The target is a nuclear transport factor 2 family protein. The site spans helices, strands and loops, combining a nonpolar patch of proline and leucine with several basic side chains and an aspartate.

Target sequence: MNDDIKAIEAATWTYLDGLYEGDVEKLASVFHPTSALTQSLDGELKVVPRENWFEAVRGRKSPKEAGLERGDHVLAIDLVGPSMALVKVKCQMPPRYFTDLLSFLKVDGKWVVAQKVFMTETGK

Starting binder, a nanobody (VHH): EVQLVESGGGLVQPGRSLTLSCAASGFTVSTDLMGWYRQAPGKQRELVAAIYKTGEFYADSVKGRFTISRDNAKNSIYLQMNSLRPEDTALYYCAADNFKTLKQYWGQGTQVTVSS

Predicted starting complex, target first:
Amino acid sequence: MNDDIKAIEAATWTYLDGLYEGDVEKLASVFHPTSALTQSLDGELKVVPRENWFEAVRGRKSPKEAGLERGDHVLAIDLVGPSMALVKVKCQMPPRYFTDLLSFLKVDGKWVVAQKVFMTETGK
Amino acid sequence: EVQLVESGGGLVQPGRSLTLSCAASGFTVSTDLMGWYRQAPGKQRELVAAIYKTGEFYADSVKGRFTISRDNAKNSIYLQMNSLRPEDTALYYCAADNFKTLKQYWGQGTQVTVSS
Repeated sequence: MNDDIKAIEAATWTYLDGLYEGDVEKLASVFHPTSALTQSLDGELKVVPRENWFEAVRGRKSPKEAGLERGDHVLAIDLVGPSMALVKVKCQMPPRYFTDLLSFLKVDGKWVVAQKVFMTETGK
Repeated sequence: EVQLVESGGGLVQPGRSLTLSCAASGFTVSTDLMGWYRQAPGKQRELVAAIYKTGEFYADSVKGRFTISRDNAKNSIYLQMNSLRPEDTALYYCAADNFKTLKQYWGQGTQVTVSS
């Protein structure tokens, strides 16, 4: 059994749990300090550095506190050599539905997210 | 500072109508995803209706009875609730989601009770 895939999957679920709970400590255990959340919004590149994202998480009612329906799916884990992976995830904060591409790197023996590229859909 | 303040809830008989209002301050309603949610006792909060730049969404349970609208001049959104049923009884919340900053805001809620 591949220990890297298990570690990446566990980190992915720690991210999903942290997101649902609004738990910045869980998010920080997965996202490298230099990471960012990046999207194309109305044709423009928008980048939210990790610390700005954490400020937004701290300043909102978490999806759990708001009673929002959880709908998380890990769709793919694509290992690339010994130290890189791409993980495709769906999650939601209704009426917003997200598809995330999580770029993982193995840094000092630990799998961390270096970058999240994502898109948002509304109205489901 | 961002605030959302709901109003217009109350006790009404089945078949009657109510209009809920949500007044926003600290941001512009025309630029965000705005929505109405409801939570009945012991149940999960559910999306009722939402409005975005070019579209509206309605939960199946309220289609044809409820209408969401936006008034940019008053920086407000509304929920027109027609043909109310006892199962519409809930605490109704206004919410705003900013796609650019990822910030989300909630109001404190307004109670709607539909009973004979």

All structures and binding effects here are computed, and none has been tested by experiment. Residues are numbered sequentially along each chain, not by an antibody scheme. Each round alters the baseline, meaning the best design so far, and is compared with it.

Problem 1. Binder F99, in CDR3, lies against target L41, R96, T120 and T122, with a backbone hydrogen bond to Q39. What does F99→S do?

Solution. Predicted binding is reduced, and the change is dropped. The variant has no reliably modeled position on the target, so its contacts are unknown. Serine is probably too small to cover the surface that the ring occupies.

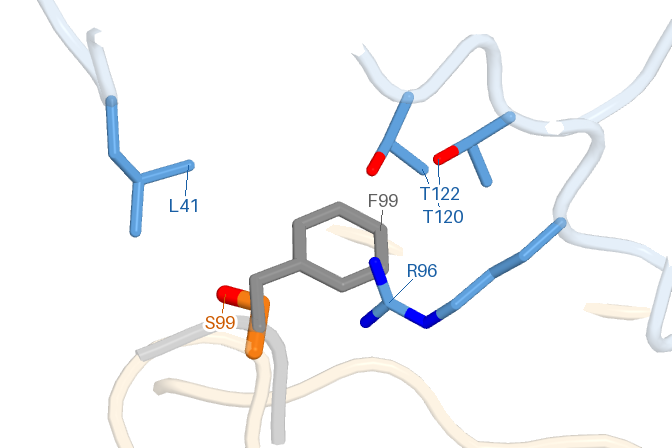
F99→S near target L41, R96, T120 and T122, with the old side chain gray, the new one orange and target residues blue. In every panel, a dashed line is a polar contact in that particular model; the text counts only contacts that most of the models share.

Problem 2. Binder N98, also in CDR3, has no consistent contact with the target. How does N98→L fare?

Solution. Predicted binding is essentially unchanged, so N98 stays. Leucine finds no steady partner either, although binder F57 gains contact with target T122. Added hydrophobicity seems to offer little without a surface to bury it against.

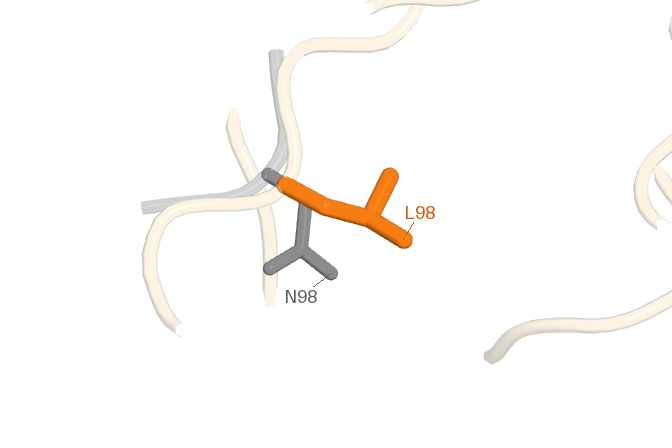
N98→L, with no target residue close enough to be drawn.

Problem 3. Binder D97, in CDR3, rests against target R96 and forms a salt bridge with it. What follows from D97→Q?

Solution. The variant underperforms in silico and is set aside. Its placement is uncertain, but a neutral amide cannot replace the charge pairing with arginine, which is the likely cost.

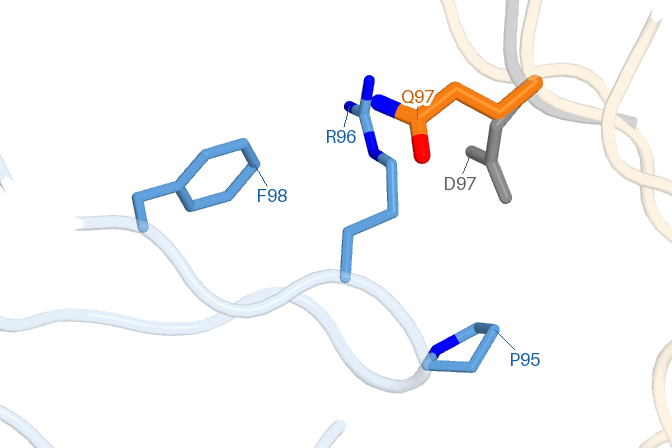
D97→Q overlaid on the earlier pose, near target P95, R96 and F98.

Problem 4. Binder K53, in CDR2, forms a salt bridge with target D42, while binder D97 and F99 both meet target R96. How does K53→L + D97→E + F99→S rank?

Solution. It ranks lower, with no dependable binding geometry, and the baseline holds. F99→S is already unfavorable alone, and removing the lysine's charge may add to that, but this round cannot separate the changes.

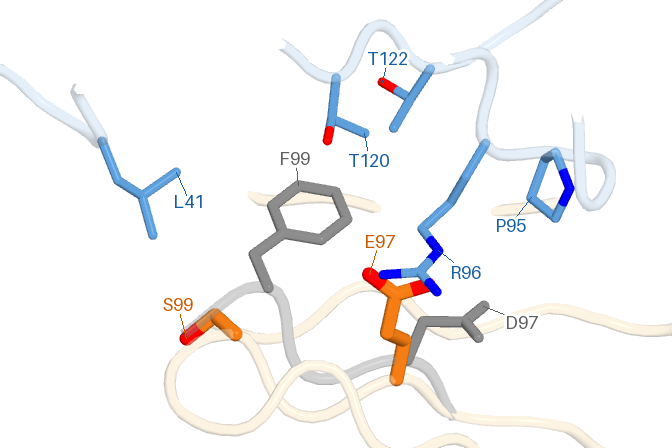
F99→S and D97→E on the earlier pose, near target L41, R96 and T122.

Problem 5. Binder L102, in CDR3, touches target V48, and binder K53 and D97 pair with target D42 and R96. What about K53→R + D97→Y + L102→I?

Solution. The calculation disfavors the set, which is not kept. No clear pose emerges. Two changes are conservative, so losing the acid opposite target R96 is the most plausible cause.

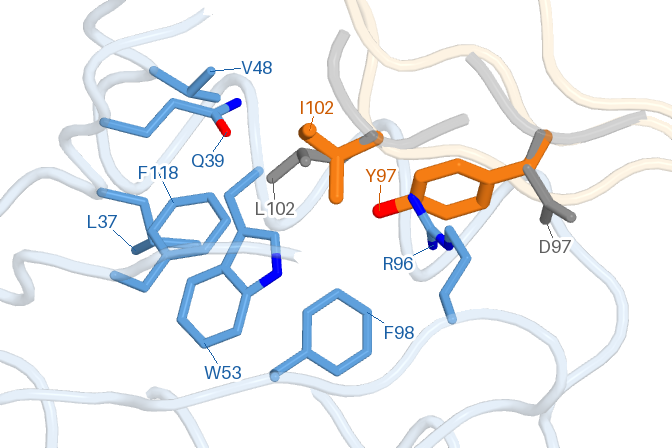
L102→I and D97→Y on the earlier pose, near target V48, W53 and R96.

Problem 6. Binder L33, in CDR1, contacts target P95, R96 and T122. Binder F99 shares the last two partners, and L102 meets target V48. What is the effect of L33→F + F99→Y + L102→D?

Solution. The combination is expected to reduce affinity and is discarded. Its contacts are unresolved. Larger rings may crowd the area around target R96, and aspartate is a poor partner for valine.

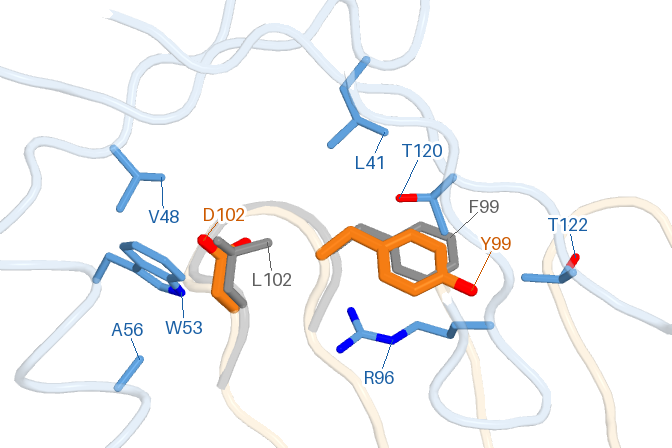
F99→Y and L102→D on the earlier pose, near target L41, V48 and R96.

Problem 7. In the binder, Y52 grazes target T122, F57 lies on target G123 and K124, and K100 sits against the similarly charged target K46. How does Y52→L + F57→E + K100→F compare?

Solution. It ranks below the baseline, which remains, and cannot be placed with confidence. Any relief of charge repulsion may be outweighed by taking two aromatic rings out of CDR2.

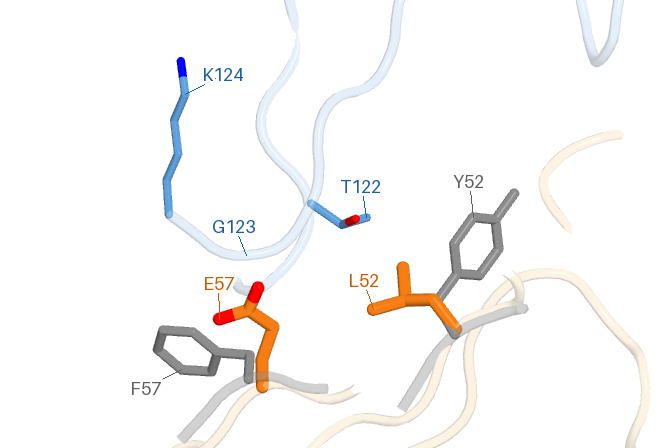
F57→E and Y52→L beside target T122, G123 and K124.

Problem 8. Binder L33 meets target P95, R96 and T122, K53 pairs with target D42, and F57 covers target G123 and K124. What does L33→W + K53→R + F57→L do?

Solution. Predicted binding is reduced, and nothing carries forward. The pose is unsettled. Tryptophan may be too bulky at position 33, or leucine may be a poor substitute for the ring at 57.

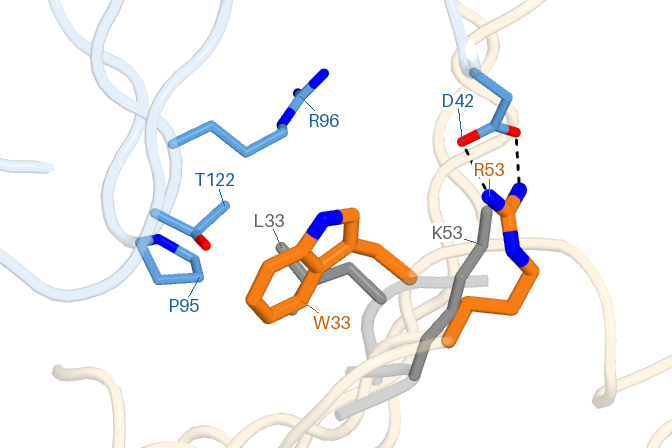
L33→W and K53→R with target D42, P95, R96 and T122.

Problem 9. Binder T54, in CDR2, makes no steady target contact. What happens with T54→D?

Solution. The variant outperforms the baseline in silico by a wide margin and replaces it. D54 hydrogen-bonds to target T122, and the binder shifts. Binder L47, Y52 and F57 gain contacts with target A66, R96 and L68, respectively. Binder L33 leaves target R96, Y37 leaves target L68, and R45 moves away from the like charge of target K61. Both the new bond and the repositioning may contribute.

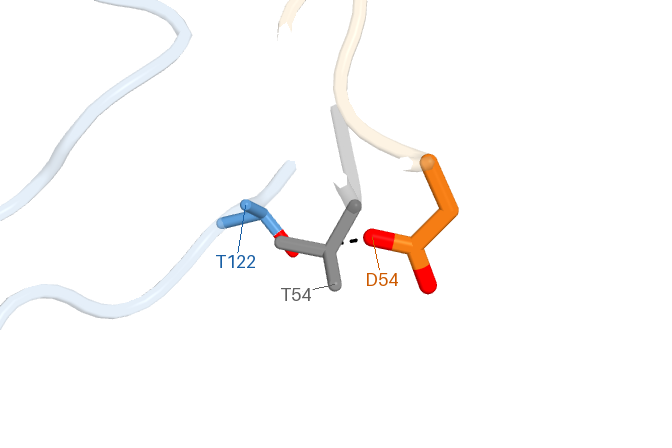
T54→D beside target T122, with the old binder laid onto the new pose.

Problem 10. Binder F99 now rests on target L41 and K46. How does F99→Y fare?

Solution. It ranks far lower, so F99 stays. No reliable complex is modeled. The added hydroxyl may not fit, or may be buried without a hydrogen-bond partner.

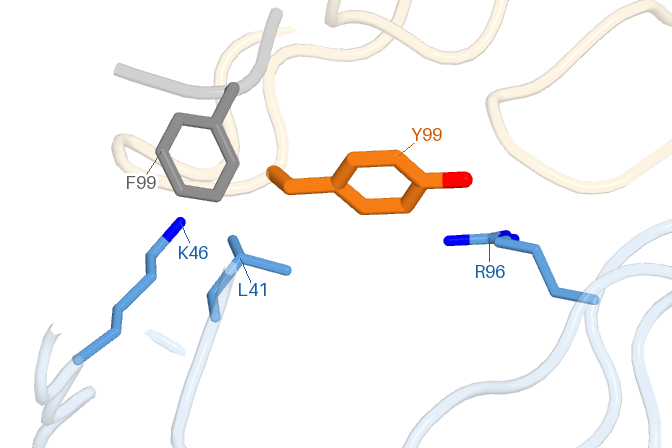
F99→Y overlaid on the earlier pose, near target L41, K46 and R96.

Problem 11. Binder F57 now covers target L68, P94 and P95. What follows from F57→S?

Solution. Predicted binding is sharply reduced, and the change is rejected. The new contacts cannot be determined, but a small polar side chain would probably leave this nonpolar patch uncovered.

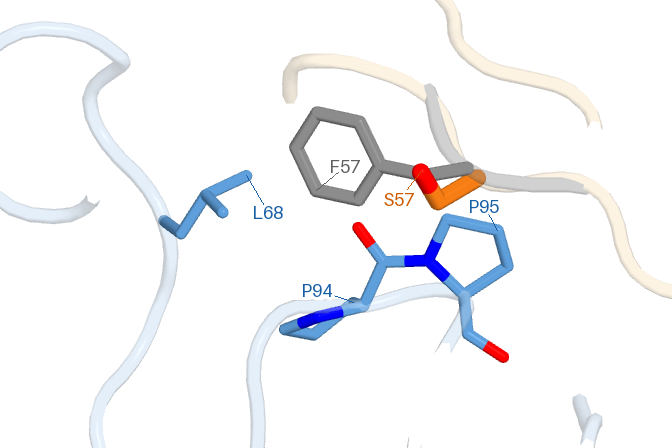
F57→S on the earlier pose, facing target L68, P94 and P95.

Problem 12. Binder L33 touches target P95, E56 brushes target P95, G123 and K124, and F57 lies on target L68, P94 and P95. How does L33→F + E56→T + F57→H rank?

Solution. The calculation strongly disfavors it, leaving the baseline in place. Without a trustworthy pose, the cause is open. Histidine may be too polar for the patch, or phenylalanine too large at position 33.

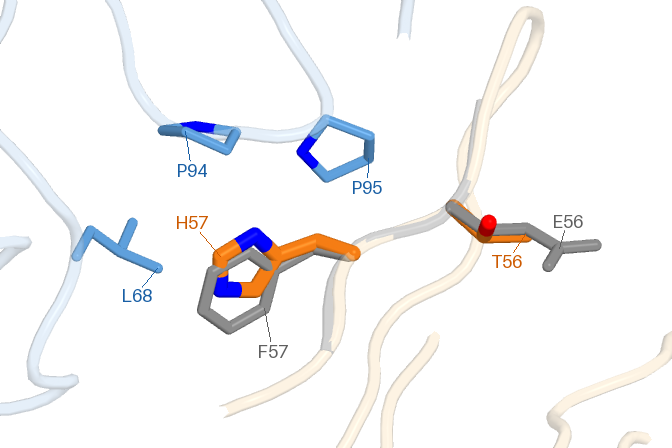
F57→H and E56→T on the earlier pose, near target L68, P94 and P95.

Problem 13. Binder E56, in CDR2, only skims target P95, G123 and K124. What does E56→T do alone?

Solution. It is expected to enhance affinity and joins the baseline. T56 lightly touches target P95 and K124, while binder R45 gains contact with target K61. These small differences do not clearly explain the gain. The result does suggest that the other changes account for the loss in round 12.

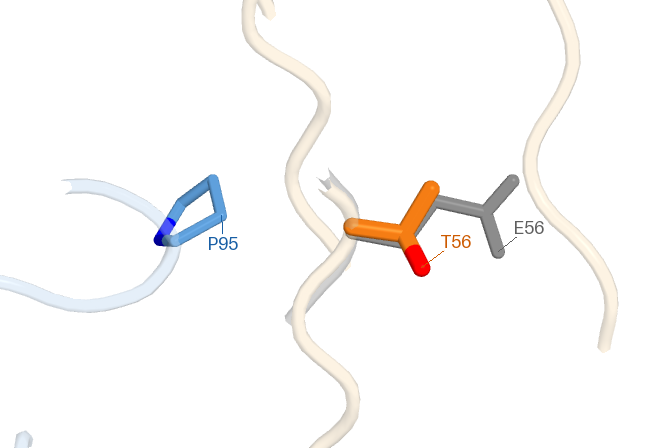
E56→T beside target P95.

Problem 14. Binder F57 covers target L68, P94 and P95, while F99 now just grazes target K46. Binder Q104 rests on target R60 and hydrogen-bonds to the backbone of K61. What about F57→H + F99→A + Q104→Y?

Solution. This variant underperforms heavily in silico and is dropped. Its placement is unclear. Reduced nonpolar surface at positions 57 and 99 and loss of the glutamine's hydrogen bond are all possible causes.

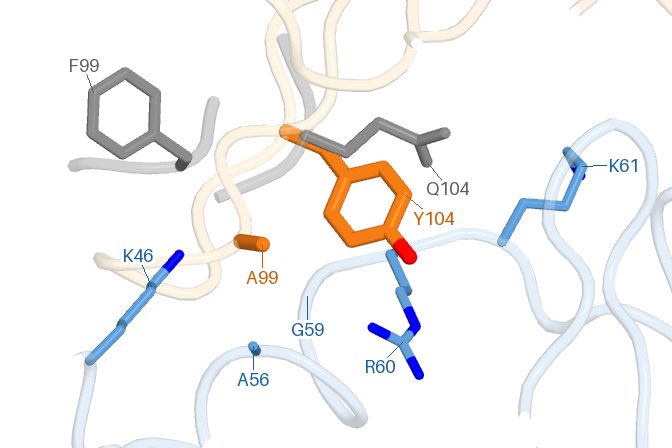
Q104→Y and F99→A on the earlier pose, near target K46, R60 and K61.

Problem 15. Binder K53 still forms its salt bridge with target D42. What is the effect of K53→Q?

Solution. The variant ranks lower and is not adopted. Q53 has no steady target contact. Binder L33 and F99 gain contact with target R96, but K100 nears the like charge of target K46, and binder L47 and L102 lose target L68 and N52. The missing salt bridge is the simplest explanation.

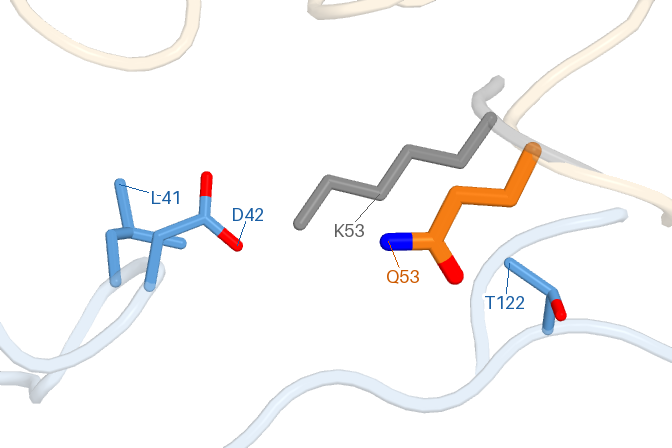
K53→Q with target L41, D42 and T122.

Problem 16. Binder K53 pairs with target D42, F57 lies on target L68, P94 and P95, and F99 skims target K46. How does K53→R + F57→W + F99→M compare?

Solution. Predicted binding is greatly improved, and all three changes enter the baseline. In a shifted pose, R53 keeps the salt bridge and W57 rests on target P95. M99 contacts target R96 and T120, with a backbone hydrogen bond to Q39. Binder L33 gains target R96, and framework Q44 reaches target G67 and hydrogen-bonds to the backbone of K64. Binder L47 and Y52 lose target A66 and R96, and D54 loses its bond to target T122.

A broad indole suits a proline surface, and flexible methionine may settle along the strands more easily than a ring, but no single change can be credited.

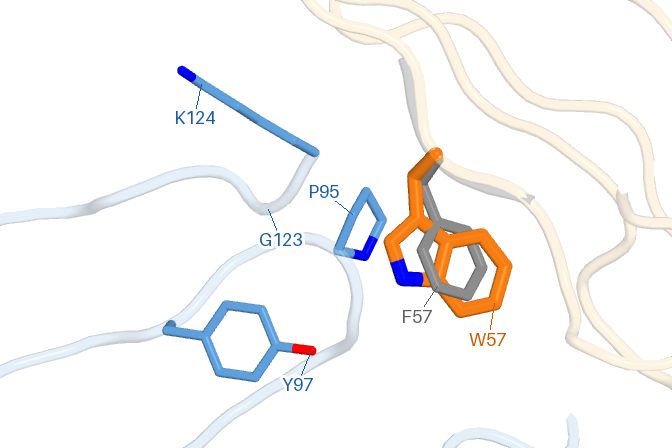
F57→W near target P95, Y97, G123 and K124, with the old binder laid onto the new pose.

Problem 17. Binder Y52, in CDR2, now sits against target T122. What happens with Y52→M?

Solution. The change is expected to reduce affinity greatly, so Y52 stays. Methionine still touches target T122, and binder Y37, K103 and W106 gain target L68, A56 and A66. However, binder Q44 and Q104 lose their hydrogen bonds to the target backbone, and Q44 leaves target G67. The local contact does not explain the drop, though the ring may help orient the whole binder.

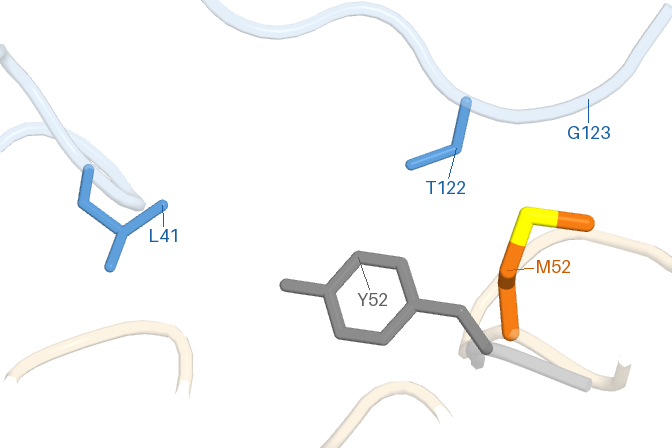
Y52→M with target L41, T122 and G123.

Problem 18. Binder D97 lies against target R96 in a salt bridge. How does D97→E fare alone?

Solution. It ranks about level with the baseline, which keeps D97. The longer glutamate bridges to both target R60 and R96, and binder Y37, L47 and Y52 gain target K61, A66 and R96. Meanwhile, binder L33 loses target P95 and R96, and Q44 loses its bond to target K64. The charge is preserved, and the other gains and losses appear to cancel.

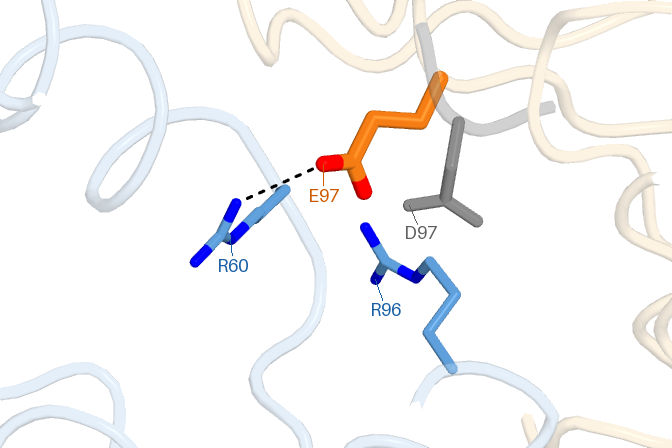
D97→E with target R60 and R96.

The best design is the baseline from round 16, carrying K53→R + T54→D + E56→T + F57→W + F99→M. It ranks far above the start in predicted binding, and its interface is modeled with confidence.

Final sequence: EVQLVESGGGLVQPGRSLTLSCAASGFTVSTDLMGWYRQAPGKQRELVAAIYRDGTWYADSVKGRFTISRDNAKNSIYLQMNSLRPEDTALYYCAADNMKTLKQYWGQGTQVTVSS

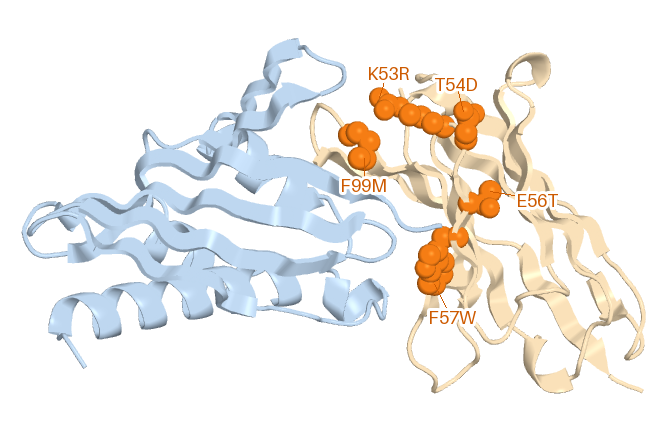
The whole final complex, with the target pale blue, the binder pale orange and side chains that differ from the start as orange spheres.

Against this target, the predictions favor two charge pairs: lysine or arginine at binder position 53 for target D42, and aspartate or glutamate at 97 for target R96. Around them they favor a large aromatic at 57 on target P95, tyrosine at 52 beside target T122, and a sizable nonpolar residue at 99, where the best design has methionine. Aspartate at 54 and threonine at 56 are each favored as single changes, although neither has a firm contact in the final model. Binder L33, L47 and L102 supply further nonpolar packing, and Q44 and Q104 hydrogen-bond to the target backbone, but none of these is tested alone.

The calculations disfavor neutralizing position 53 or 97, serine at 57 or 99, tyrosine at 99 and methionine at 52. Aromatics at 33 also merit caution, though that evidence comes only from combined changes.